The target is a transcription factor domain-containing protein from the fungus Tulasnella calospora MUT 4182, and the sequence used may be just one of its domains. The site lies toward the C-terminal end, on helices and a short loop, where hydrophobic side chains mix with polar and charged ones.

Target sequence: MLLNHPTLTTDSWTLYIKASILISMVRSFNSRHWIFAASKDSEMSPASHGSPTESEEFRHLDQLIASFTANIPRAFRDPVGTKVDPLLYMVHLLPHVAMIQLHDPHAKPDSPNDYSTRQMLAATRSILDLIYKLCGTTYDLLHMDHSCSFGWFLAGASIIRFLKVKIDAKDGEEVMRLEQELGIVKYTHSI

The binder is a two-helix minibinder of 64 residues, so any higher residue number belongs to the target.

Starting binder: MLEEELELLEKIFKIMGKHAKAYAESISESSDEGEKEKYEAFKKQMEKLNKEFKELKEEYKKKQ

Backbone model:
């Protein structure tokens, strides 16, 4: 249903509705499991898998969000192409916001091979690409959806979180490696 | 380079600030108190993040 985009009935608005559902599903999951995570230190439940990230619901959400982005029809894959489409921009932004929100409670900034850390960094990079594309235009930002700033905020917060850990550890090599993994140096000179 | 990343983050915060300010002006005449409350909460989060960013820049300069 969320992944099926019939050509005759699909437009930026229907895709936006579906992307918004991803956000709601992640927030619902986090709200239900934030309560359980907060009580796990108090021996609430001996989960055989130990964490929400090992639940079938978590894995389903992770795959659903990734598949949504991959299944965006070809006609809707460039929100900044010949002209900026603010609604389609949100279609591309919201799945990455959902991915950051799903993985943020579980990411380990000092463990670059951690799955949730990799997923957060990949989603952050995708949001940075969306920012760069938009900044390459003369489009009036007042016409962007009011929640764009929230998505951009999450990308910024994600980068700062990982850089702060590396800088506090006083590890110059880790700072250089983080710069390469985020791809920020590659994109800072593109315009 | 870390310096280029910090410059990029500063540009991103400027863009976010312009967009958020424009949004605040568009809702200033609204009677929707819920929407105004959400905006004020987000504004506080942005101010906190910007402060953390400034502290990060100063910490980086000290370690050069």
């Amino acid at each position: 249903m969320l992944l099926n985009h019939p050509t005759l009935t699909t437009d930026s608005w229907t895709l936006y509705i579906k992307a918004s559902i991803l956000i709601s599903m992640v927030r619902s999951f986090n709200s239900r499991h934030w309560i359980f995570a907060a009580s796990k230190d108090s021996e609430m439940s001996p989960a055989s898998h130990g964490s929400p990230t090992e639940s079938e619901e978590f894995r389903h959400l992770d795959q659903l969000i990734a598949s949504f982005t991959a299944n965006i029809p070809r006609a809707f894959r460039d929100p900044v192409g010949t002209k900026v489409d603010p609604l389609l921009y949100m279609v591309h932004l919201l799945p990455h916001v959902a991915m950051i929100q799903l993985h943020d409670p579980h990411a380990k900034p000092d463990s670059p091979n951690d799955y949730s850390t990799r997923q957060m960094l990949a989603a952050t990079r995708s949001i940075l690409d969306l920012i760069y594309k938009l900044c390459g235009t003369t489009y009036d930002l007042l016409h962007m959806d009011h929640s764009c700033s929230f998505g951009w905020f999450l990308a910024g917060a994600s980068i700062i979180r990982f850089l702060k850990v590396k800088i506090d550890a006083k590890d110059g090599e880790e700072v250089m490696r983080l710069e390469q993994e985020l791809g920020i140096v590659k994109y800072t000179h593109s315009i | 380079m870390l310096e280029e990343e910090l410059e990029l983050l500063e540009k991103i915060f400027k863009i976010m600030g312009k967009h958020a300010k424009a949004y605040a002006e568009s809702i200033s005449e609204s009677s929707d108190e819920g929407e105004k409350e959400k905006y004020e909460a987000f504004k506080k989060q942005m101010e906190k993040l910007n402060k953390e960013f400034k502290e990060l820049k100063e910490e980086y300069k000290k370690k050069q």

Nothing here rests on a binding measurement: every structure and outcome is computed. Each trial makes replacements in the best binder so far, called the reference. The first reference is the starting binder, which cannot be placed reliably on the target.

## Trial 1: Positions 13, 23 and 63

What happens when the binder takes Phe13 to Glu, Tyr23 to Lys and Lys63 to Arg, at positions with no established contacts?

Prediction: The variant scores below the reference and is dropped. Its placement is also uncertain, so contacts cannot explain the decline.

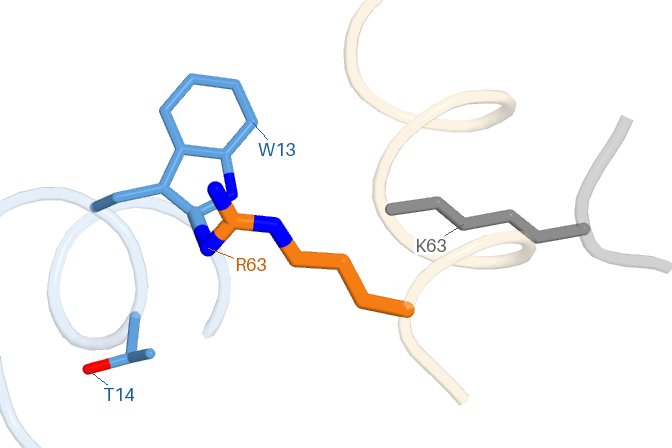
Lys63 to Arg near target Trp13 and Thr14, with the old binder laid onto the new pose; in close-ups the old side chain is gray, the new one orange and target residues blue. Each close-up shows one of several predicted models, with close polar atoms joined by dashes; some don't hold up in repeat predictions, and the text doesn't count them.

## Trial 2: Positions 19 and 63

Neither His19 in helix 1 nor Lys63 in helix 2 has a known partner. Do His19 to Gln and Lys63 to Ser matter?

Prediction: The variant scores level with the reference, which stays. No dependable binding position emerges.

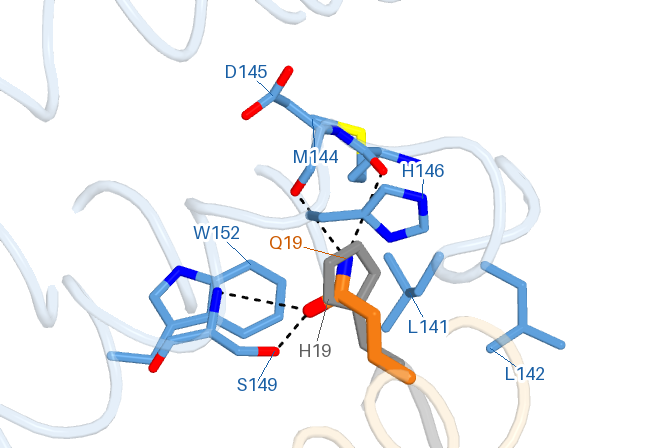
His19 to Gln, with target residues including Leu141, Met144, His146 and Trp152.

## Trial 3: Positions 11 and 22

What about Lys11 to Arg and Ala22 to Tyr, both in helix 1 and both without defined contacts?

Prediction: This pair scores about the same and is set aside. The binder still has no settled place on the target.

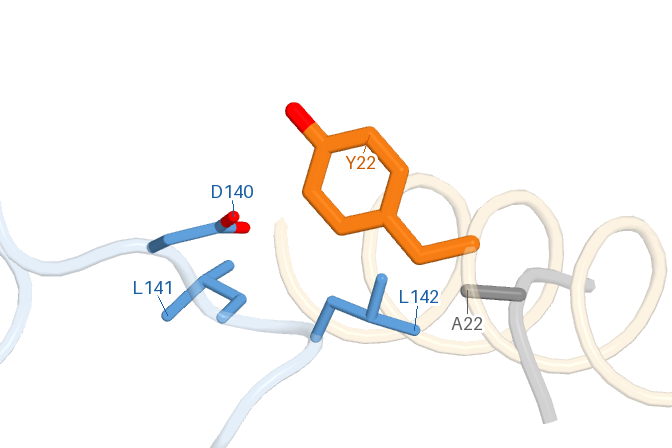
Ala22 to Tyr, with target Asp140, Leu141 and Leu142.

## Trial 4: Position 38

Lys38, in helix 2, likewise has no assigned partner. What does Lys38 to His do?

Prediction: The variant scores neither above nor below the reference, which remains. His38 makes no consistent contact with the target, perhaps explaining its indifference.

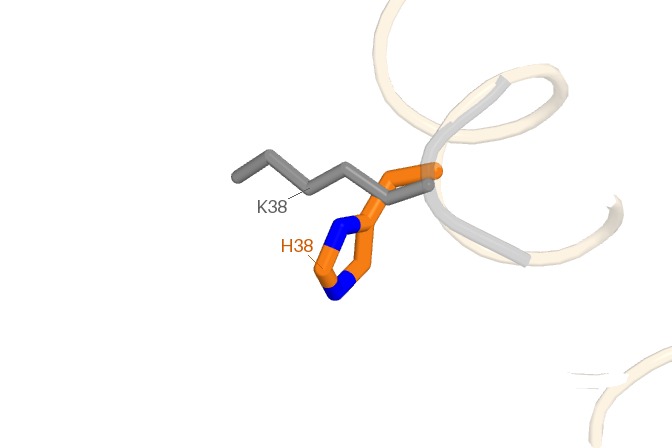
Lys38 to His, with no target residue close enough to draw.

## Trial 5: Position 2

Leu2 begins helix 1, its contacts undefined. How does Leu2 to Ile, a change only in branching, fare?

Prediction: It scores above the reference and takes its place. The binder now has a credible pose, with Ile2 against the target's Leu163, Ile167 and Val175. That hydrophobic patch may anchor the helix end, though the contacts do not reveal why Leu serves less well.

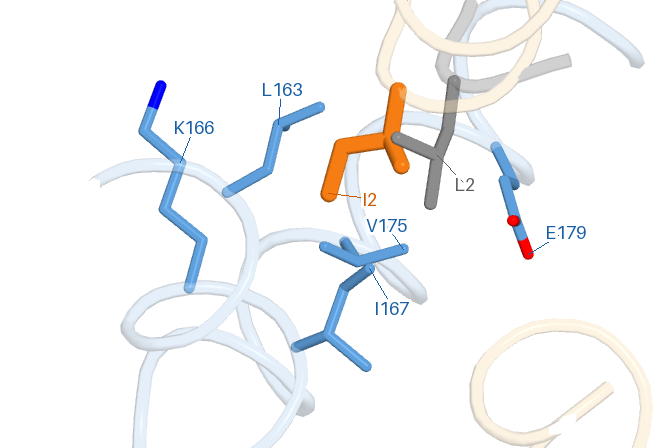
Leu2 to Ile, with target residues including Leu163, Ile167 and Val175.

## Trial 6: Positions 2 and 52

Ile2 rests on that patch, while Glu52 in helix 2 grazes the target's Ile160. What follows from Ile2 to Asn with Glu52 to Met?

Prediction: The pair scores below the reference and is discarded. The pose becomes uncertain again. A polar amide probably suits the hydrophobic patch poorly, but Met52 may also contribute.

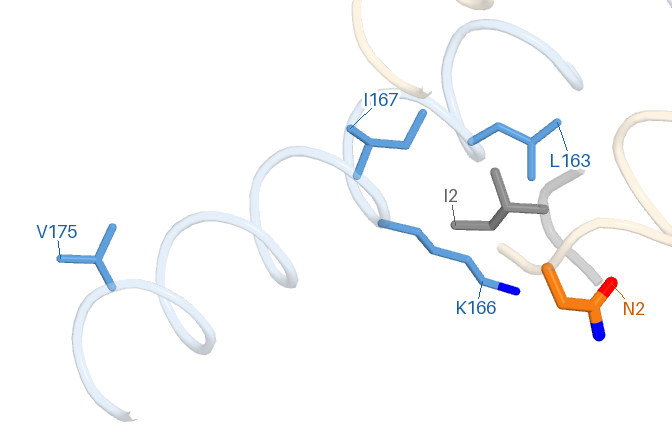
Ile2 to Asn, with target Leu163, Lys166, Ile167 and Val175.

## Trial 7: Positions 8 and 42

Leu8 in helix 1 lies against the target's Leu128 and Tyr132, and Phe42 in helix 2 against Ser149, Phe150 and Phe153. What comes of Leu8 to Arg and Phe42 to Asp?

Prediction: The design scores far above the reference and becomes the new one. Arg8 forms a salt bridge with Asp129 and still meets Tyr132. Asp42 hydrogen-bonds to His146 and Ser149 while touching Phe153. Elsewhere, Glu5 pairs with Arg125, Lys11 reaches Tyr132 and Ile2 reaches Lys166, although His19 loses its hydrogen bonds and Leu49 leaves Ile160.

Charged side chains seem to suit these polar borders of the site, where specific partners may fix the binder's alignment. Neither replacement can be credited alone.

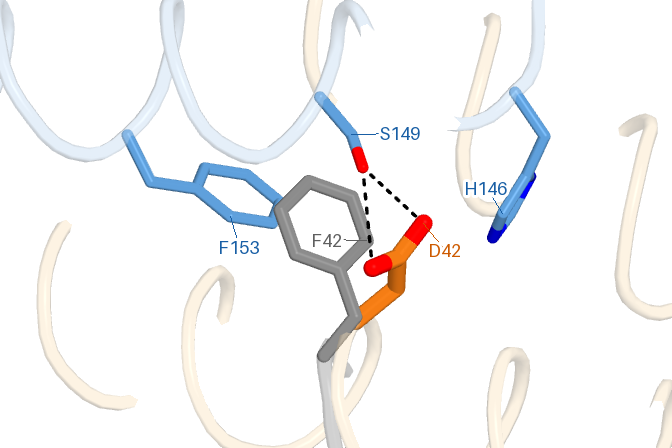
Phe42 to Asp, with target His146, Ser149 and Phe153 and the old binder laid onto the new pose.

## Trial 8: Positions 15 and 19

In helix 1, Ile15 touches the target's Ile131, Leu134 and Cys135, and His19 touches Leu141 and Trp152. How do Ile15 to Leu and His19 to Tyr perform?

Prediction: Together they score far below the reference and are not kept. Leu15 retains only Cys135, while Tyr19 adds Ser149 to its neighbors. The larger ring may displace the helix and loosen the fit at 15, but the two effects are not separated.

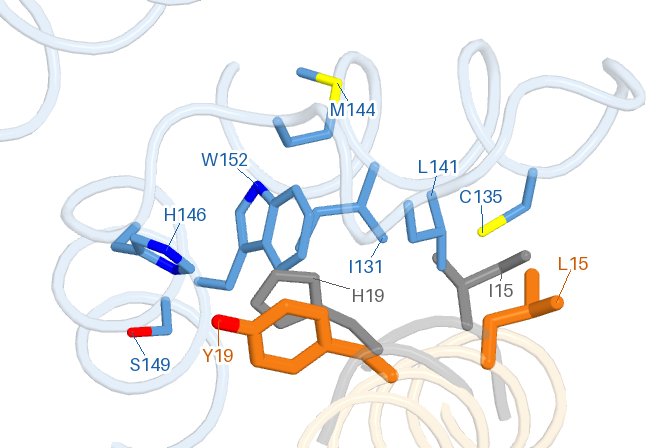
His19 to Tyr and Ile15 to Leu, with target residues including Ile131, Cys135, Leu141 and Trp152.

## Trial 9: Position 42

Asp42 hydrogen-bonds to the target's His146 and Ser149 and touches Phe153. What is the effect of Asp42 to Tyr?

Prediction: Tyr scores below Asp, so the reference stands. Tyr42 merely leans on Ser149, and both hydrogen bonds disappear. The binder's Met16 and Met46 lose Phe153, though Leu49 regains Ile160. A compact hydrogen-bond acceptor appears to fit here better than a bulky ring.

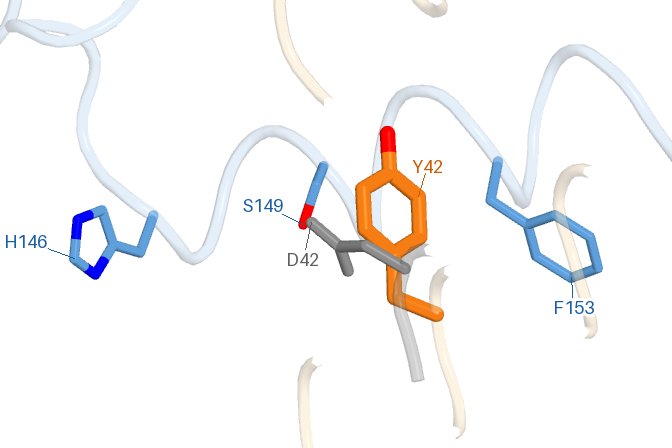
Asp42 to Tyr, with target His146, Ser149 and Phe153.

## Trial 10: Positions 22, 38 and 63

Ala22 touches the target's Leu142, and Lys38 touches His146. Lys63 meets Ile167 and Asp171 and forms a salt bridge with Asp168. Where do Ala22 to Leu, Lys38 to His and Lys63 to Ser leave the design?

Prediction: It scores above the reference, and all three are carried forward. Leu22 only brushes Asp140, Leu141 and Leu142. His38 stays against His146, and Ser63 gives up the salt bridge and most other contact. Meanwhile Ile15 gains Trp152, Lys18 gains Leu141, and Asp42 loses its bond to His146. The replaced residues' contacts do not explain the gain; helix 1 may simply sit better.

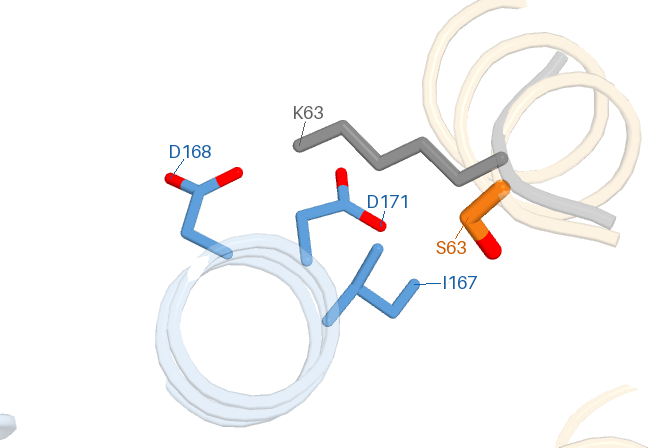
Lys63 to Ser, with target Ile167, Asp168 and Asp171.

## Trial 11: Position 53

Phe53, in helix 2, makes only glancing contact with the target's Ile160. What does Phe53 to Ala change?

Prediction: This variant scores far below the reference and is rejected. Ala53 still grazes Ile160, but in the other helix Leu9 loses Leu128, Lys11 loses Tyr132 and Ile15 loses Leu134. The ring probably supports the binder's own core, holding helix 1 in position.

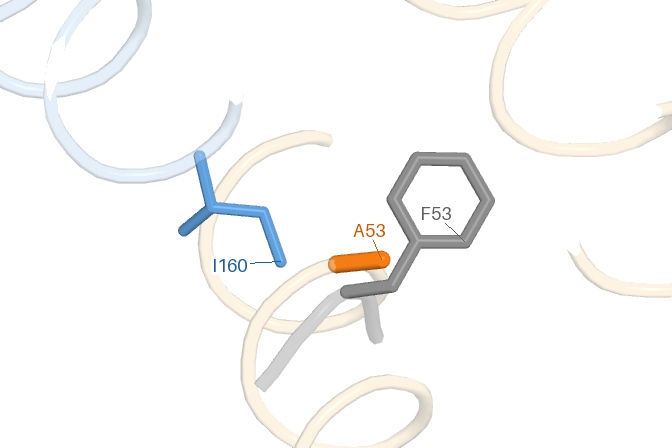
Phe53 to Ala, with target Ile160.

## Trial 12: Positions 11, 13 and 16

Along helix 1, Lys11 touches the target's Tyr132, Phe13 covers Gly156 and Ile160, and Met16 meets Ile131, Trp152 and Phe153. What results from Lys11 to Tyr, Phe13 to Val and Met16 to His?

Prediction: The trio scores far below the reference, which is retained. Tyr11 adds Ile131, but Val13 has no lasting contact and His16 touches only Ser149 and Phe153. Arg8 loses Asp129 and Tyr132 and approaches the like-charged Arg125. Smaller or more polar side chains likely cover the hydrophobic center poorly, though the blame cannot be divided.

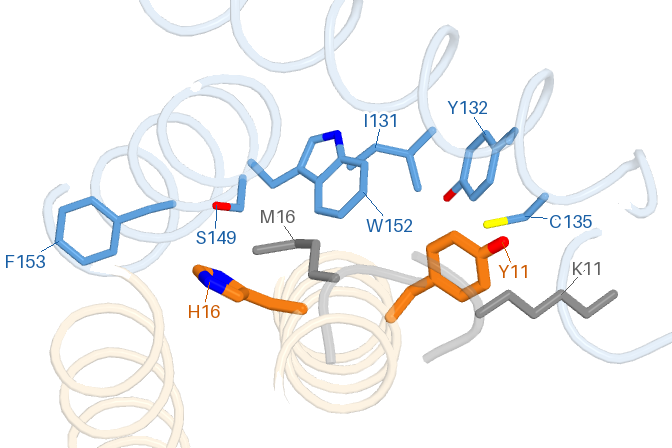
Met16 to His and Lys11 to Tyr, with target residues including Ile131, Tyr132, Trp152 and Phe153.

## Trial 13: Positions 23 and 59

Tyr23 in helix 1 lies against the target's His146 and hydrogen-bonds to it. Glu59 in helix 2 pairs with Lys164, touches Ile167 and sits near the like-charged Asp168. How do Tyr23 to Thr and Glu59 to Lys compare?

Prediction: They score on a par with the reference and are not adopted. Thr23 just skims Leu142, while Lys59 forms a salt bridge with Asp168. Either charge finds a partner at 59, and relief of repulsion may offset the loss at 23.

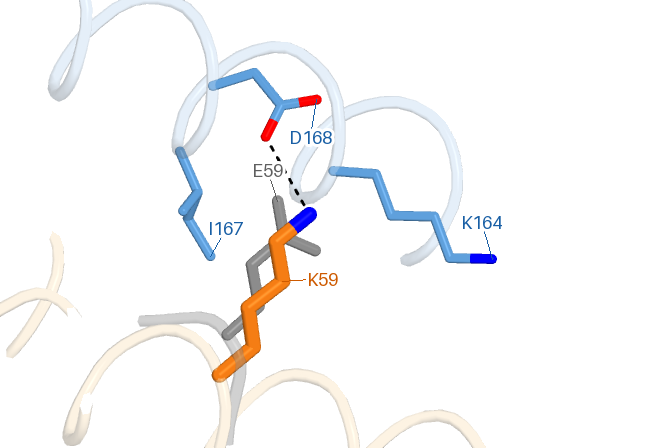
Glu59 to Lys, with target Lys164, Ile167 and Asp168.

## Trial 14: Positions 13, 15 and 42

Phe13 covers the target's Gly156 and Ile160; Ile15 meets Ile131, Leu134, Cys135 and Trp152; Asp42 bonds to Ser149 and touches Phe153. What about Phe13 to Lys, Ile15 to Phe and Asp42 to Thr?

Prediction: Far below the reference is where this set scores, and it is dropped. Lys13 finds no stable partner, Phe15 adds Leu141, and Thr42 keeps only the Ser149 bond. The Glu5–Arg125 and Arg8–Asp129 salt bridges both break. Lost hydrophobic cover at 13 or crowding at 15 could shift the helix.

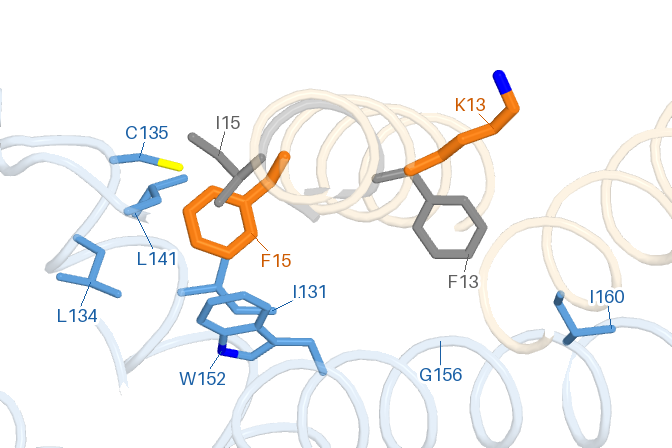
Ile15 to Phe and Phe13 to Lys, with target residues including Ile131, Trp152, Gly156 and Ile160.

## Trial 15: Positions 16 and 18

Met16 sits against the target's Ile131, Trp152 and Phe153, and Lys18 against Leu141. Do Met16 to Ile and Lys18 to Met make a difference?

Prediction: The variant scores below the reference and goes no further. Both positions keep the same partners, so the contacts offer no explanation. Flexible Met may fit among the aromatic rings better than branched Ile.

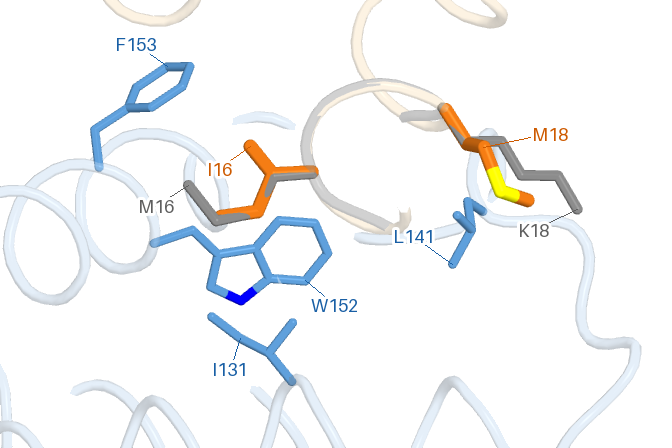
Met16 to Ile and Lys18 to Met, with target Ile131, Leu141, Trp152 and Phe153.

## Trial 16: Positions 11 and 19

Lys11 rests on the target's Tyr132, and His19 on Leu141 and Trp152. What do Lys11 to Tyr and His19 to Phe bring?

Prediction: They score far below the reference, which holds. Tyr11 adds Cys135 and Phe19 keeps both partners, but Ile15, between them, loses Ile131, Leu134 and Trp152. As suggested in trial 8, a larger ring may prop the helix away from the surface; here either ring could be responsible.

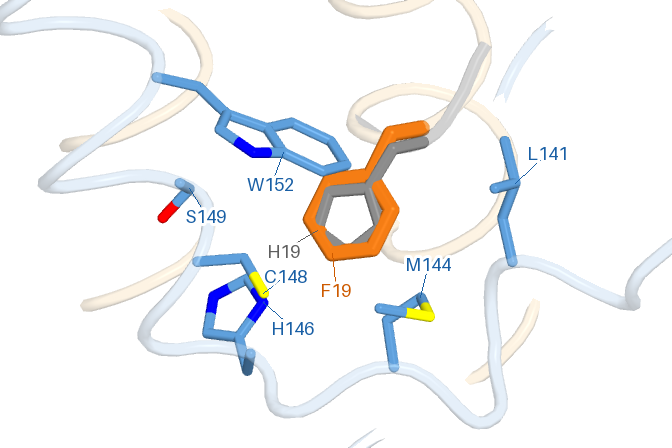
His19 to Phe, with target residues including Leu141, Met144, His146 and Trp152.

## Trial 17: Position 8

Arg8 forms a salt bridge with the target's Asp129 and lies along Tyr132. How does Arg8 to Lys fare?

Prediction: Lys scores about even with Arg, and the reference keeps Arg. Lys8 preserves both interactions, though Glu5 loses touch with Leu163. A long, positive side chain seems to be what counts.

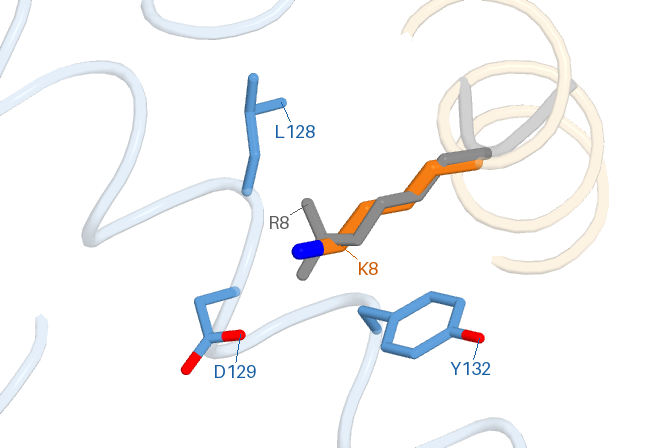
Arg8 to Lys, with target Leu128, Asp129 and Tyr132.

## Trial 18: Positions 15 and 23

Ile15 meets the target's Ile131, Leu134, Cys135 and Trp152, while Tyr23 touches and hydrogen-bonds to His146. What is the result of Ile15 to Leu with Tyr23 to His?

Prediction: The pair scores above the reference and replaces it. Leu15 trades Ile131 for Leu141. His23 touches Leu142 and His146 and hydrogen-bonds to the backbone of Leu142 and Met144, while His19 gains bonds to the backbone of Met144 and Asp145. A few contacts lapse, including Ile2 with Ile167 and Met16 with Phe153.

The two histidines plausibly secure the target's loop, though neither replacement is isolated. Since Leu15 works in this setting, the decline in trial 8 more likely involves Tyr19.

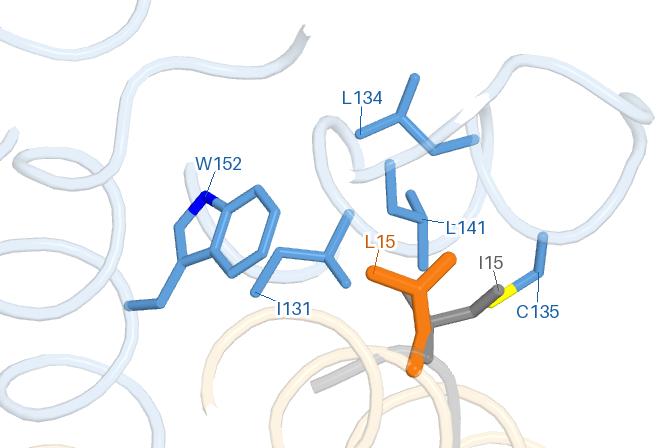
Ile15 to Leu, with target Ile131, Leu134, Cys135, Leu141 and Trp152.

## What this target wants

The design from trial 18 is the best overall, scoring far above the start with a confidently predicted interface. It carries Leu2 to Ile, Leu8 to Arg, Ile15 to Leu, Ala22 to Leu, Tyr23 to His, Lys38 to His, Phe42 to Asp and Lys63 to Ser.

Final binder: MIEEELERLEKIFKLMGKHAKLHAESISESSDEGEKEHYEADKKQMEKLNKEFKELKEEYKKSQ

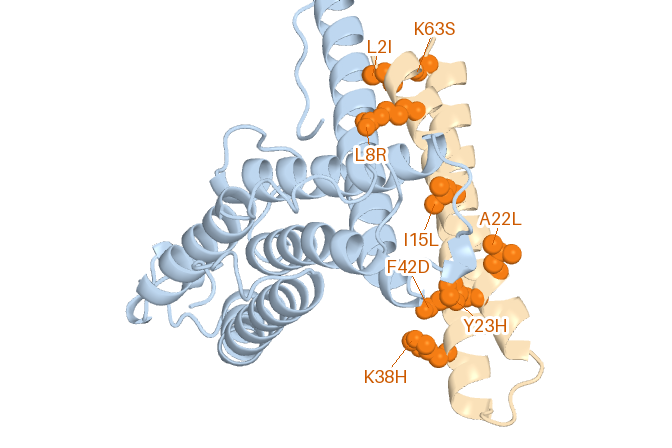
The final complex, with the target pale blue, the binder pale orange and side chains that differ from the start as orange spheres.

The predictions favor a hydrophobic center. The binder's Leu9, Ile12, Leu15 and Met16 cover the target surface around Leu128, Ile131, Cys135 and Trp152, while Phe13 covers Gly156, Ile159 and Ile160. From helix 2, Met46, Leu49, Leu56 and Tyr60 follow the stretch from Ser149 to Ile167. Of these, only 13, 15 and 16 are varied, so the others rest on modelled contacts alone. Ile is favored at 2, and Phe at 53, probably for the binder's own fold.

Around that center, the predictions favor matched polar groups: Glu5 opposite Arg125, Arg or Lys at 8 opposite Asp129, Asp42 near His146 and Ser149, and histidines at 19 and 23 bonding to the backbone in and beside the loop.

They argue against Tyr at 42 and Ala at 53. Less certainly, because these come only in combinations, they disfavor Asn at 2, Tyr at 11, small or charged residues at 13, Phe at 15, His or Ile at 16, and larger rings at 19.